Mutating a nanobody against TsaE

The target is TsaE from Desulfovibrio, a protein involved in making the tRNA modification threonylcarbamoyladenosine. Its site consists mainly of strands, including one at the N-terminus, along with a helix end and loop near the C-terminus.

Target sequence: MAGIVLRNLEETRRMGRWLAAHLPGSGVRALLLRGPLGSGKTTLTSVLVQALPGGDEAEVASPSFTLCNHYPTTPPILHCDLYRSPGGLPDEILDGLENPAILTVVEWAEYLPPADLPEEILDISLQACEESRLITLQARGPGATALLQSLCAQWPESDG

Starting nanobody: ELQLVESGGGLVQAGGSLTVSCAASGFTLSNYLMGWSRQAPGKERELVAYIKSSGKTGYEDTVKGRFTISRDNAKNTLYLQMNSLKPEDTAMYYCARAKSGTNILIYWGQGTQVTVSG

Predicted starting complex, target first:
């Protein structure tokens, strides 16, 4: 577990680019994003998608009616938003979580039943703090754990 | 050698106040970014406040104006004063220290329970 203070929007964007550079080949199957509206979940997802091969022309928006959007990145991304899913998970999300070729990004992951979680997860909770974002990261599985250790070793120094 | 020991948790009525403390040993608290996090039952841990080595503070939006982080450098102790407490503030509260020279909180205490009834 690690906590990071992202001081401004540019640091949120840098986190998204870092994830794009390190998630491919890490073994992480799902990126879970938690936090209230306006906490930066969709911004982080957008930067991540646009920084991957095949994503530079993608218009990332929170899925509203389909629950999920597909992006033709490398790896392919299934981007799900569970805000409007009070009654249960559609098979598309479950199929994506079981597919090792797809990186599944889940916004409002508070609604995802624990029994449906894959073994390799990076879980990010985001909270707003004026211009800053307070993030908490948890890793589940050996690939996600190694990724989080790399983040903690490489993340830029912040002035106090 | 490095230790963070939280204390001062307890049961409090909604609308009440409580201060939790974190006694630090093995390092000089004022040289680091320090923080408080909380974890409510069935929820993920979230950062609620931080204080930089410079003394600058920051607060998560739902606690801003109700919670105050502070430190006493002579006692090497971090504080979180919590006012106007609500049932949703019920959580285990954890003290945290950053990795040297960074904004990455990776050293955590064992926590102190705060329960807000009413």
């Amino acid at each position: 577990m690690a906590g990071i203070v992202l001081r401004n929007l540019e640091e949120t964007r840098r986190m998204g680019r870092w994830l794009a550079a390190h998630l491919p080949g890490s073994g992480v199957r799902a990126l879970l994003l938690r936090g209230p509206l306006g906490s930066g979940k969709t911004t982080l997802t957008s930067v991540l998608v646009q920084a991957l091969p095949g994503g530079d022309e993608a218009e990332v928006a929170s899925p509203s009616f389909t629950l999920c959007n597909h992006y033709p990145t490398t790896p392919p991304i299934l981007h799900c938003d569970l805000y409007r899913s009070p009654g249960g998970l559609p098979d598309e999300i479950l199929d994506g979580l079981e597919n090792p070729a797809i990186l599944t990004v889940v916004e409002w992951a508070e609604y995802l039943p624990p029994a449906d979680l894959p073994e390799e997860i990076l879980d990010i909770s985001l909270q707003a703090c004026e211009e800053s974002r307070l993030i908490t990261l948890q890793a589940r599985g050996p690939g996600a754990t190694a990724l989080l250790q790399s983040l903690c070793a490489q993340w830029p120094e912040s002035d106090g | 050698e490095l230790q963070l020991v939280e204390s001062g948790g307890g049961l409090v009525q909604a609308g009440g106040s409580l201060t939790v403390s974190c006694a630090a040993s093995g390092f000089t608290l004022s040289n680091y970014l320090m923080g408080w996090s909380r974890q409510a039952p069935g929820k993920e841990r979230e950062l609620v406040a931080y204080i930089k080595s410079s003394g600058k503070t920051g607060y998560e939006d739902t606690v801003k104006g109700r919670f105050t982080i502070s430190r006493d450098n002579a006692k090497n102790t971090l504080y979180l004063q919590m006012n106007s407490l609500k049932p949703e503030d019920t959580a285990m509260y954890y003290c945290a220290r950053a990795k040297s020279g960074t904004n990455i909180l990776i050293y955590w205490g064992q926590g102190t329970q705060v329960t807000v009834s009413g």

All structures and effects described here are computed predictions, and none has been tested by experiment.

In the starting binder, CDR3 residues Asn103 and Leu105 pair backbone to backbone with target Val5 and Gly3. Between them, Ile104 rests against target Ile4, Cys152 and Trp155. Binder Leu47 and Tyr50 cover target Leu134, and framework residues supply polar contacts. Each step mutates the running best, which is replaced only when a variant improves on it.

Tyr59Ile brings a large predicted gain in complex formation. This CDR2 residue only grazes target Ala128 and Cys129 as tyrosine, and Cys129 as isoleucine. Nearby, binder Asp61 gains packing against target Cys129 and a hydrogen bond to the backbone of target Glu130, so the benefit may be indirect. Ile59 is carried forward.

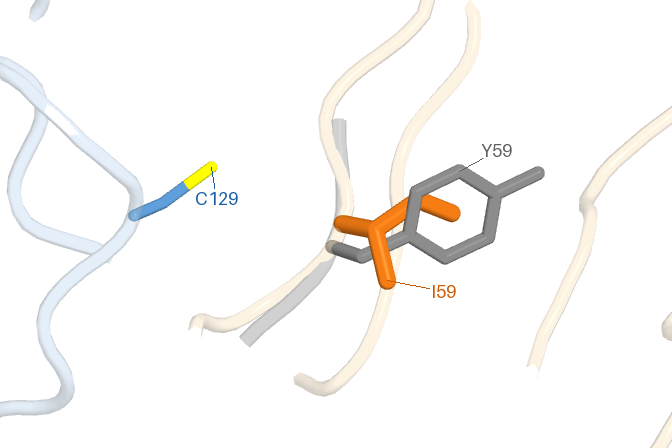
Tyr59Ile beside target Cys129, with the old side chain gray, the new one orange and the target blue. Each close-up shows one of several predicted models, with close polar atoms joined by dashes; the discussion ignores those that don't recur across predictions.

Applied to this binder, Ile59Tyr + Ile104Val + Ile106Leu is predicted to be detrimental. In CDR3, Val104 keeps isoleucine's partners and Leu106 adds target Cys152 to its contact with Ala2, but binder Asp61 loses its packing against target Cys129. Undoing the previous step is a plausible cause, though the other mutations may contribute.

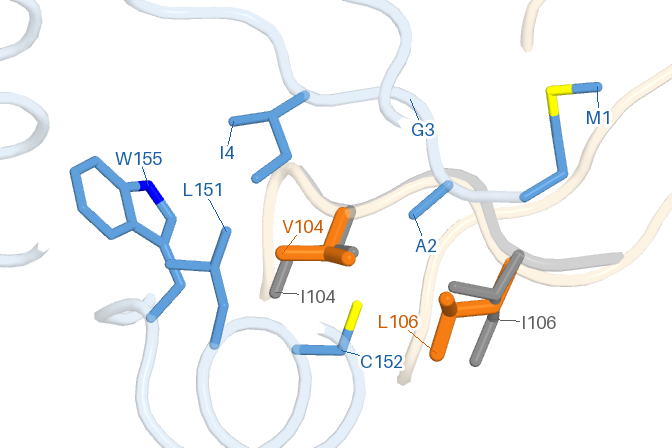
Ile104Val and Ile106Leu with target Ala2, Ile4, Cys152 and Trp155.

Leu105Thr is a large predicted setback for binding. Leucine lies against target Gly3, whereas the threonine variant cannot be placed reliably on the target. Glycine leaves the strand surface exposed, and a short, polar side chain probably covers it poorly.

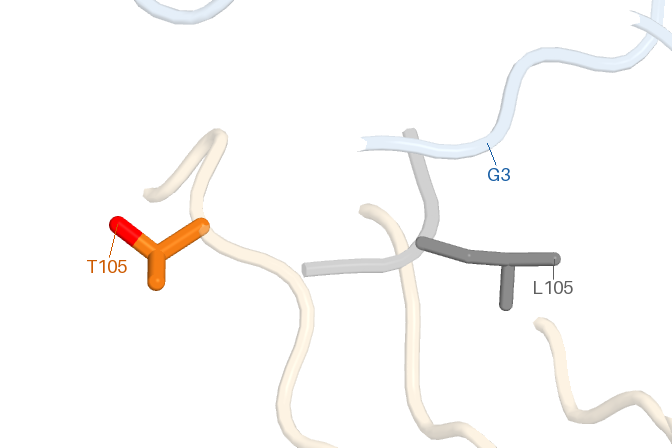
Leu105Thr, overlaid on the earlier pose, beside target Gly3.

For Gly58Arg in CDR2, the computed consequence is a loss. Glycine skims target Cys129, and arginine merely skims Glu130 as well, forming no salt bridge. Binder Arg45 gains a backbone hydrogen bond to target Thr136, so the contacts do not explain the decline.

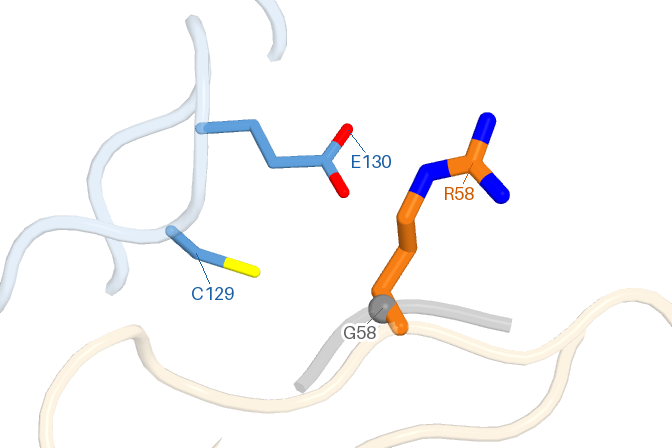
Gly58Arg near target Cys129 and Glu130.

Asn103Phe is predicted to be neutral for binding. Backbone pairing and packing with target Val5 survive, while a second hydrogen bond to it disappears. The ring meets target Arg7 and Ser158 instead of Glu157, perhaps offsetting that loss. Asn103 stays.

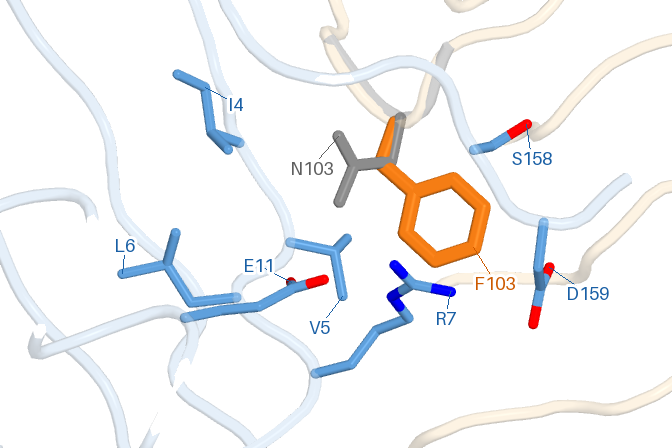
Asn103Phe with target Val5, Arg7 and Ser158.

Introduced into the running best, Leu105Phe is a predicted improvement and is kept. It preserves the backbone bond and packing with target Gly3, where a flat ring plausibly makes a better cover. Binder Arg45 and Leu47 gain contacts with target Thr136, and binder Asn103 trades packing against target Val5 for a hydrogen bond to Trp155.

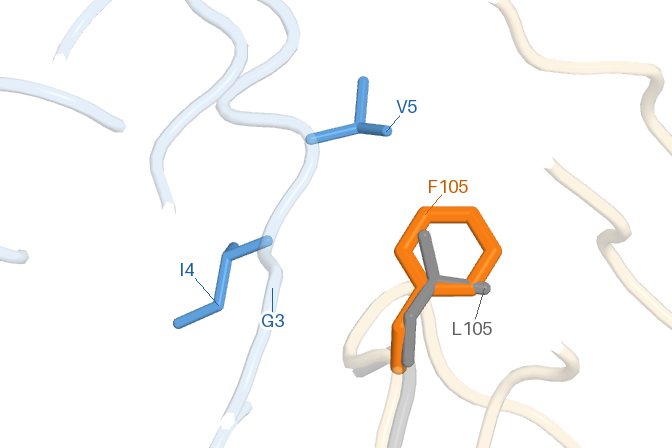
Leu105Phe with target Gly3, Ile4 and Val5.

Tyr50Trp in CDR2 produces a large loss in modelled binding. Tyrosine spans target Val5 and Leu134, but tryptophan retains only Val5, and binder Leu47 loses its packing against target Thr136. The double ring seems too bulky for this hydrophobic patch.

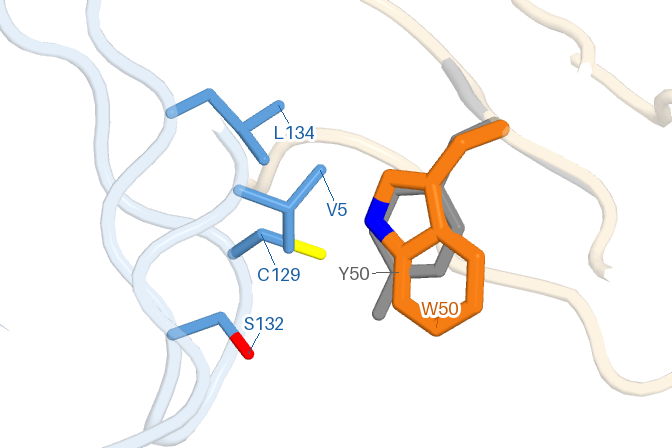
Tyr50Trp with target Val5, Cys129, Ser132 and Leu134.

Tyr50Phe + Lys99Arg + Asn103Gly is predicted to weaken binding. Phe50 keeps tyrosine's packing, and Arg99 in CDR3 keeps lysine's hydrogen bond to the backbone of target Cys152. Gly103 loses the bonds to target Val5 and Trp155, and binder Ile104 slips off target Ala2. Flexible glycine may loosen the strand pairing, although this step does not isolate it.

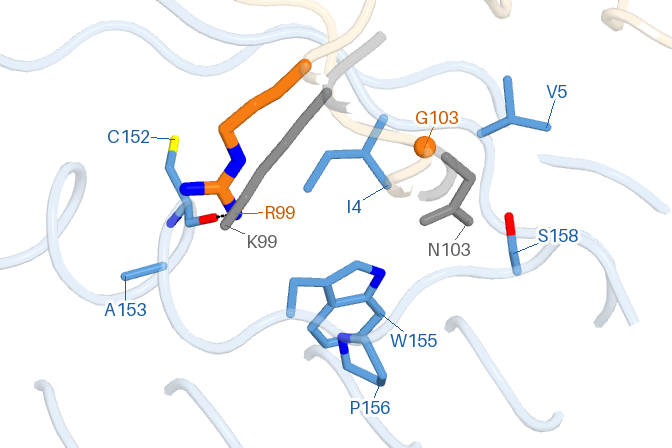
Asn103Gly and Lys99Arg with target Val5, Cys152 and Trp155.

Tyr50Met + Asn103Tyr + Ile104Gln is a major setback in the model. Met50 retains both packing partners, and Tyr103 still pairs with target Val5 and reaches Arg7, but lacks asparagine's other bonds. Gln104 bonds to the backbone at target Cys152 and Trp155 while abandoning Ala2 and Ile4, and binder Lys99 and Ile106 lose their contacts with target Cys152. A polar amide may suit this hydrophobic spot poorly, but the blame cannot be apportioned.

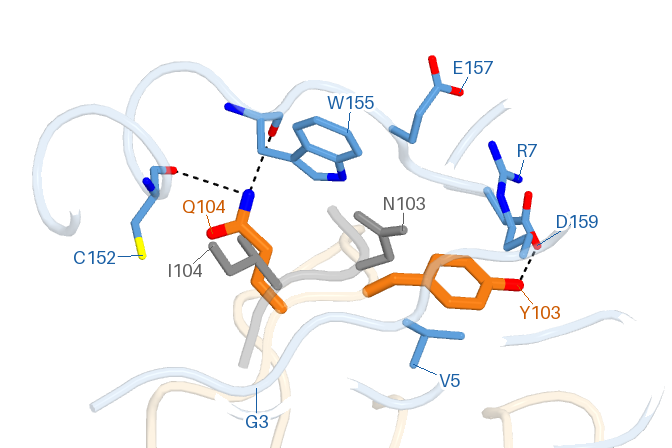
Asn103Tyr and Ile104Gln with target Val5, Arg7, Cys152 and Trp155.

The expected consequence of Asn103Glu is a loss in binding. Glutamate keeps the backbone pairing, forms a salt bridge with target Arg7 and bonds to Ser158. However, it gives up asparagine's other hydrogen bonds and sits near target Glu11, where repulsion may help outweigh the new attraction.

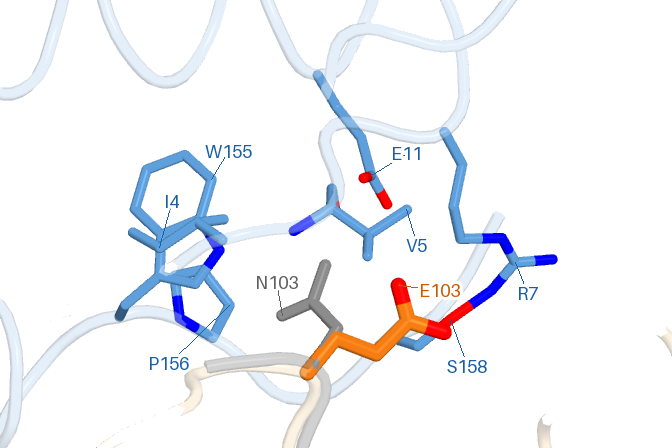
Asn103Glu with target Val5, Arg7, Glu11 and Ser158.

Applied to CDR1, Leu33Phe is predicted to be neutral and is not adopted. Leucine only brushes target Val5, while phenylalanine rests against Asp159. The added contact may be cancelled by shifts in CDR3, which regains packing against target Val5 but loses contacts with Ala2, Cys152 and Trp155.

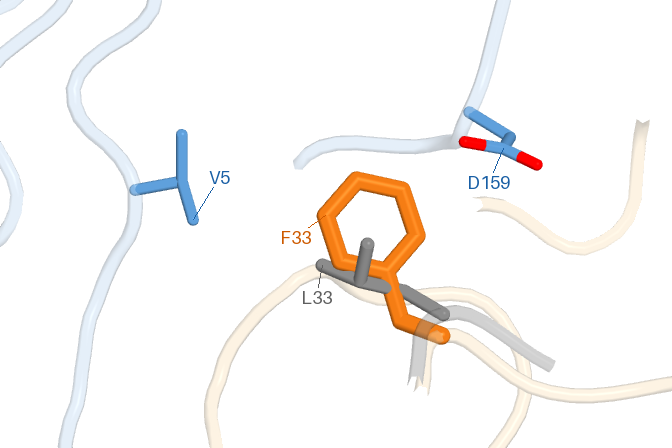
Leu33Phe with target Val5 and Asp159.

Asn103Ile is a setback for predicted binding. Isoleucine lies against target Ile4 and the C-terminal loop, and its backbone pairs with target Glu157 instead of Val5. Binder Leu33, Lys52 and Ser53 pick up target Asp159, while binder Ile104 and Ile106 lose some packing. Loop contacts appear to be a poor substitute for strand pairing.

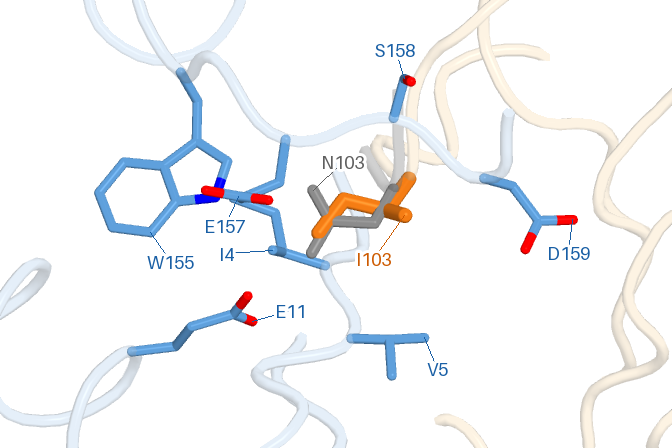
Asn103Ile with target Ile4, Val5, Trp155 and Glu157.

Lys99Trp + Ile104Phe + Ile106Ala gives a large computed loss. All three original residues engage target Cys152, and the variant has no dependable bound arrangement. Crowding by the rings or lost packing from alanine could each be responsible.

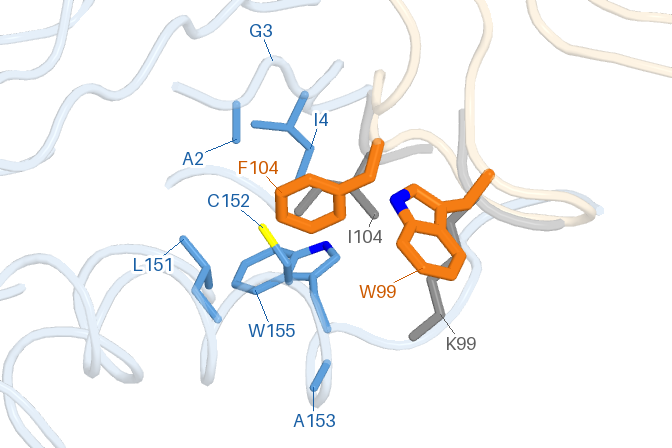
Ile104Phe and Lys99Trp with target Ile4, Cys152, Ala153 and Trp155.

Lys52Asn + Asn103Met + Ile104Val is predicted to benefit binding, and all three are carried forward. In CDR2, Lys52 scarcely reaches target Arg7, whereas Asn52 settles against Asp159. Met103 loses asparagine's extra hydrogen bonds but keeps the backbone pairing, laying its flexible side chain against target Val5, Arg7 and Asp159. Val104 releases target Ala2 but holds Ile4, Cys152 and Trp155. The credit belongs to the combination.

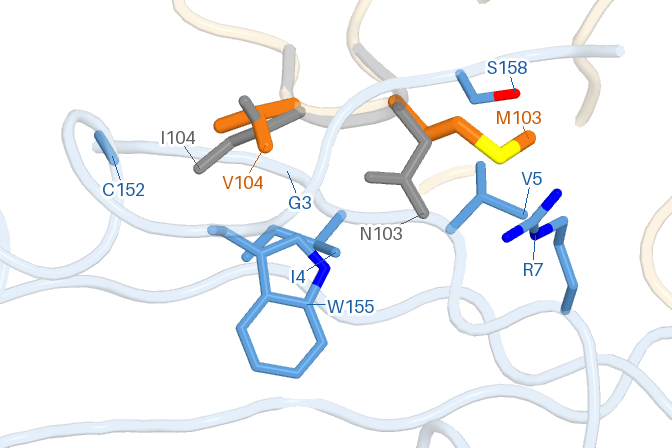
Asn103Met and Ile104Val with target Ile4, Val5, Arg7, Cys152 and Trp155.

Introduced into CDR3, Thr102Arg is a predicted setback. Threonine lightly contacts target Glu157 and Ser158, while arginine bonds to the backbone of target Ala153. Binder Lys99 and Met103 lose their bonds to target Cys152 and Val5 respectively, suggesting that the long side chain pulls CDR3 out of position.

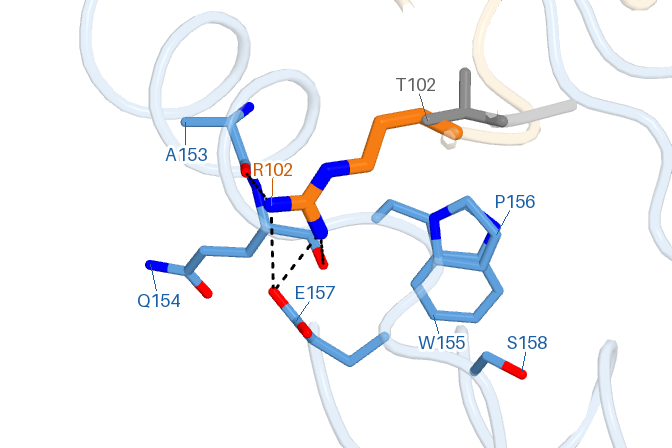
Thr102Arg with target Ala153, Glu157 and Ser158.

Tyr50Phe on its own makes essentially no difference to modelled complex formation. Both rings cover target Val5 and Leu134, so the hydroxyl appears dispensable. Tyr50 stays.

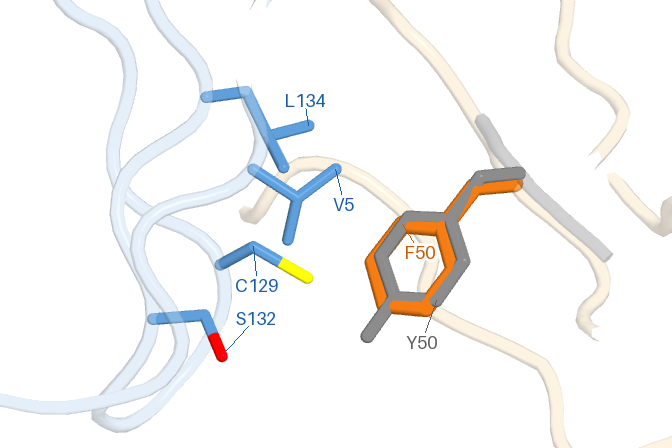
Tyr50Phe with target Val5 and Leu134.

Thr102Ile + Phe105Arg + Ile106Thr is predicted to be strongly detrimental. Besides changing the peripheral Thr102, it replaces the hydrophobic residues over target Gly3 and Cys152 with charged and polar ones, and no trustworthy complex emerges. This echoes Leu105Thr, though no single mutation is isolated.

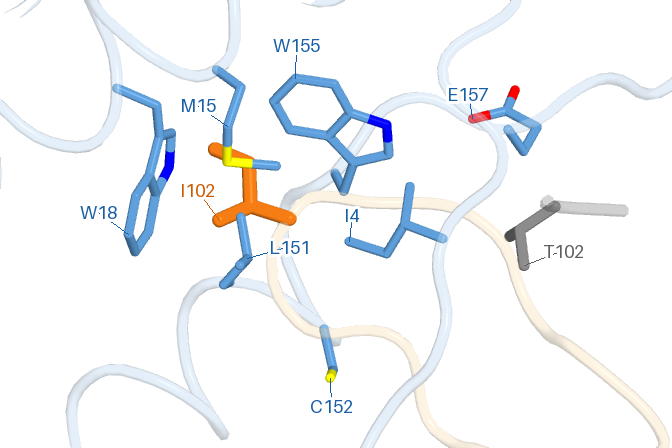
Thr102Ile, overlaid on the earlier pose, with target Cys152, Trp155 and Glu157.

The overall best design carries Lys52Asn + Tyr59Ile + Asn103Met + Ile104Val + Leu105Phe. It is predicted to bind far better than the start, with a confidently modelled interface.

Final nanobody: ELQLVESGGGLVQAGGSLTVSCAASGFTLSNYLMGWSRQAPGKERELVAYINSSGKTGIEDTVKGRFTISRDNAKNTLYLQMNSLKPEDTAMYYCARAKSGTMVFIYWGQGTQVTVSG

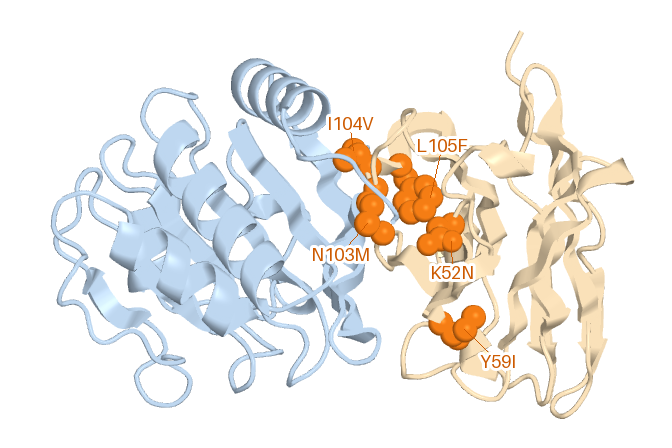
The final complex, with the target pale blue, the binder pale orange and the mutated side chains as orange spheres.

The predictions favor a binder whose CDR3 pairs with the target's N-terminal strand through positions 103 and 105. Position 105 wants a hydrophobic cover for target Gly3, with phenylalanine the best tried. Valine or isoleucine at 104 fits against target Ile4, Cys152 and Trp155, flanked by binder Lys99 and Ile106. Position 103 accommodates asparagine, phenylalanine or, in combination, methionine. Elsewhere, the models favor tyrosine or phenylalanine at 50 and isoleucine at 59, with framework Asp61 and Lys64 holding the target around Glu130.

They disfavor tryptophan at 50, arginine at 58 or 102, glutamate or isoleucine at 103, and polar residues at 105. Glutamine and phenylalanine at 104 are suspect, though seen only in combinations. A new contact at the edge of the site is not expected to repay the loss of backbone pairing at its center.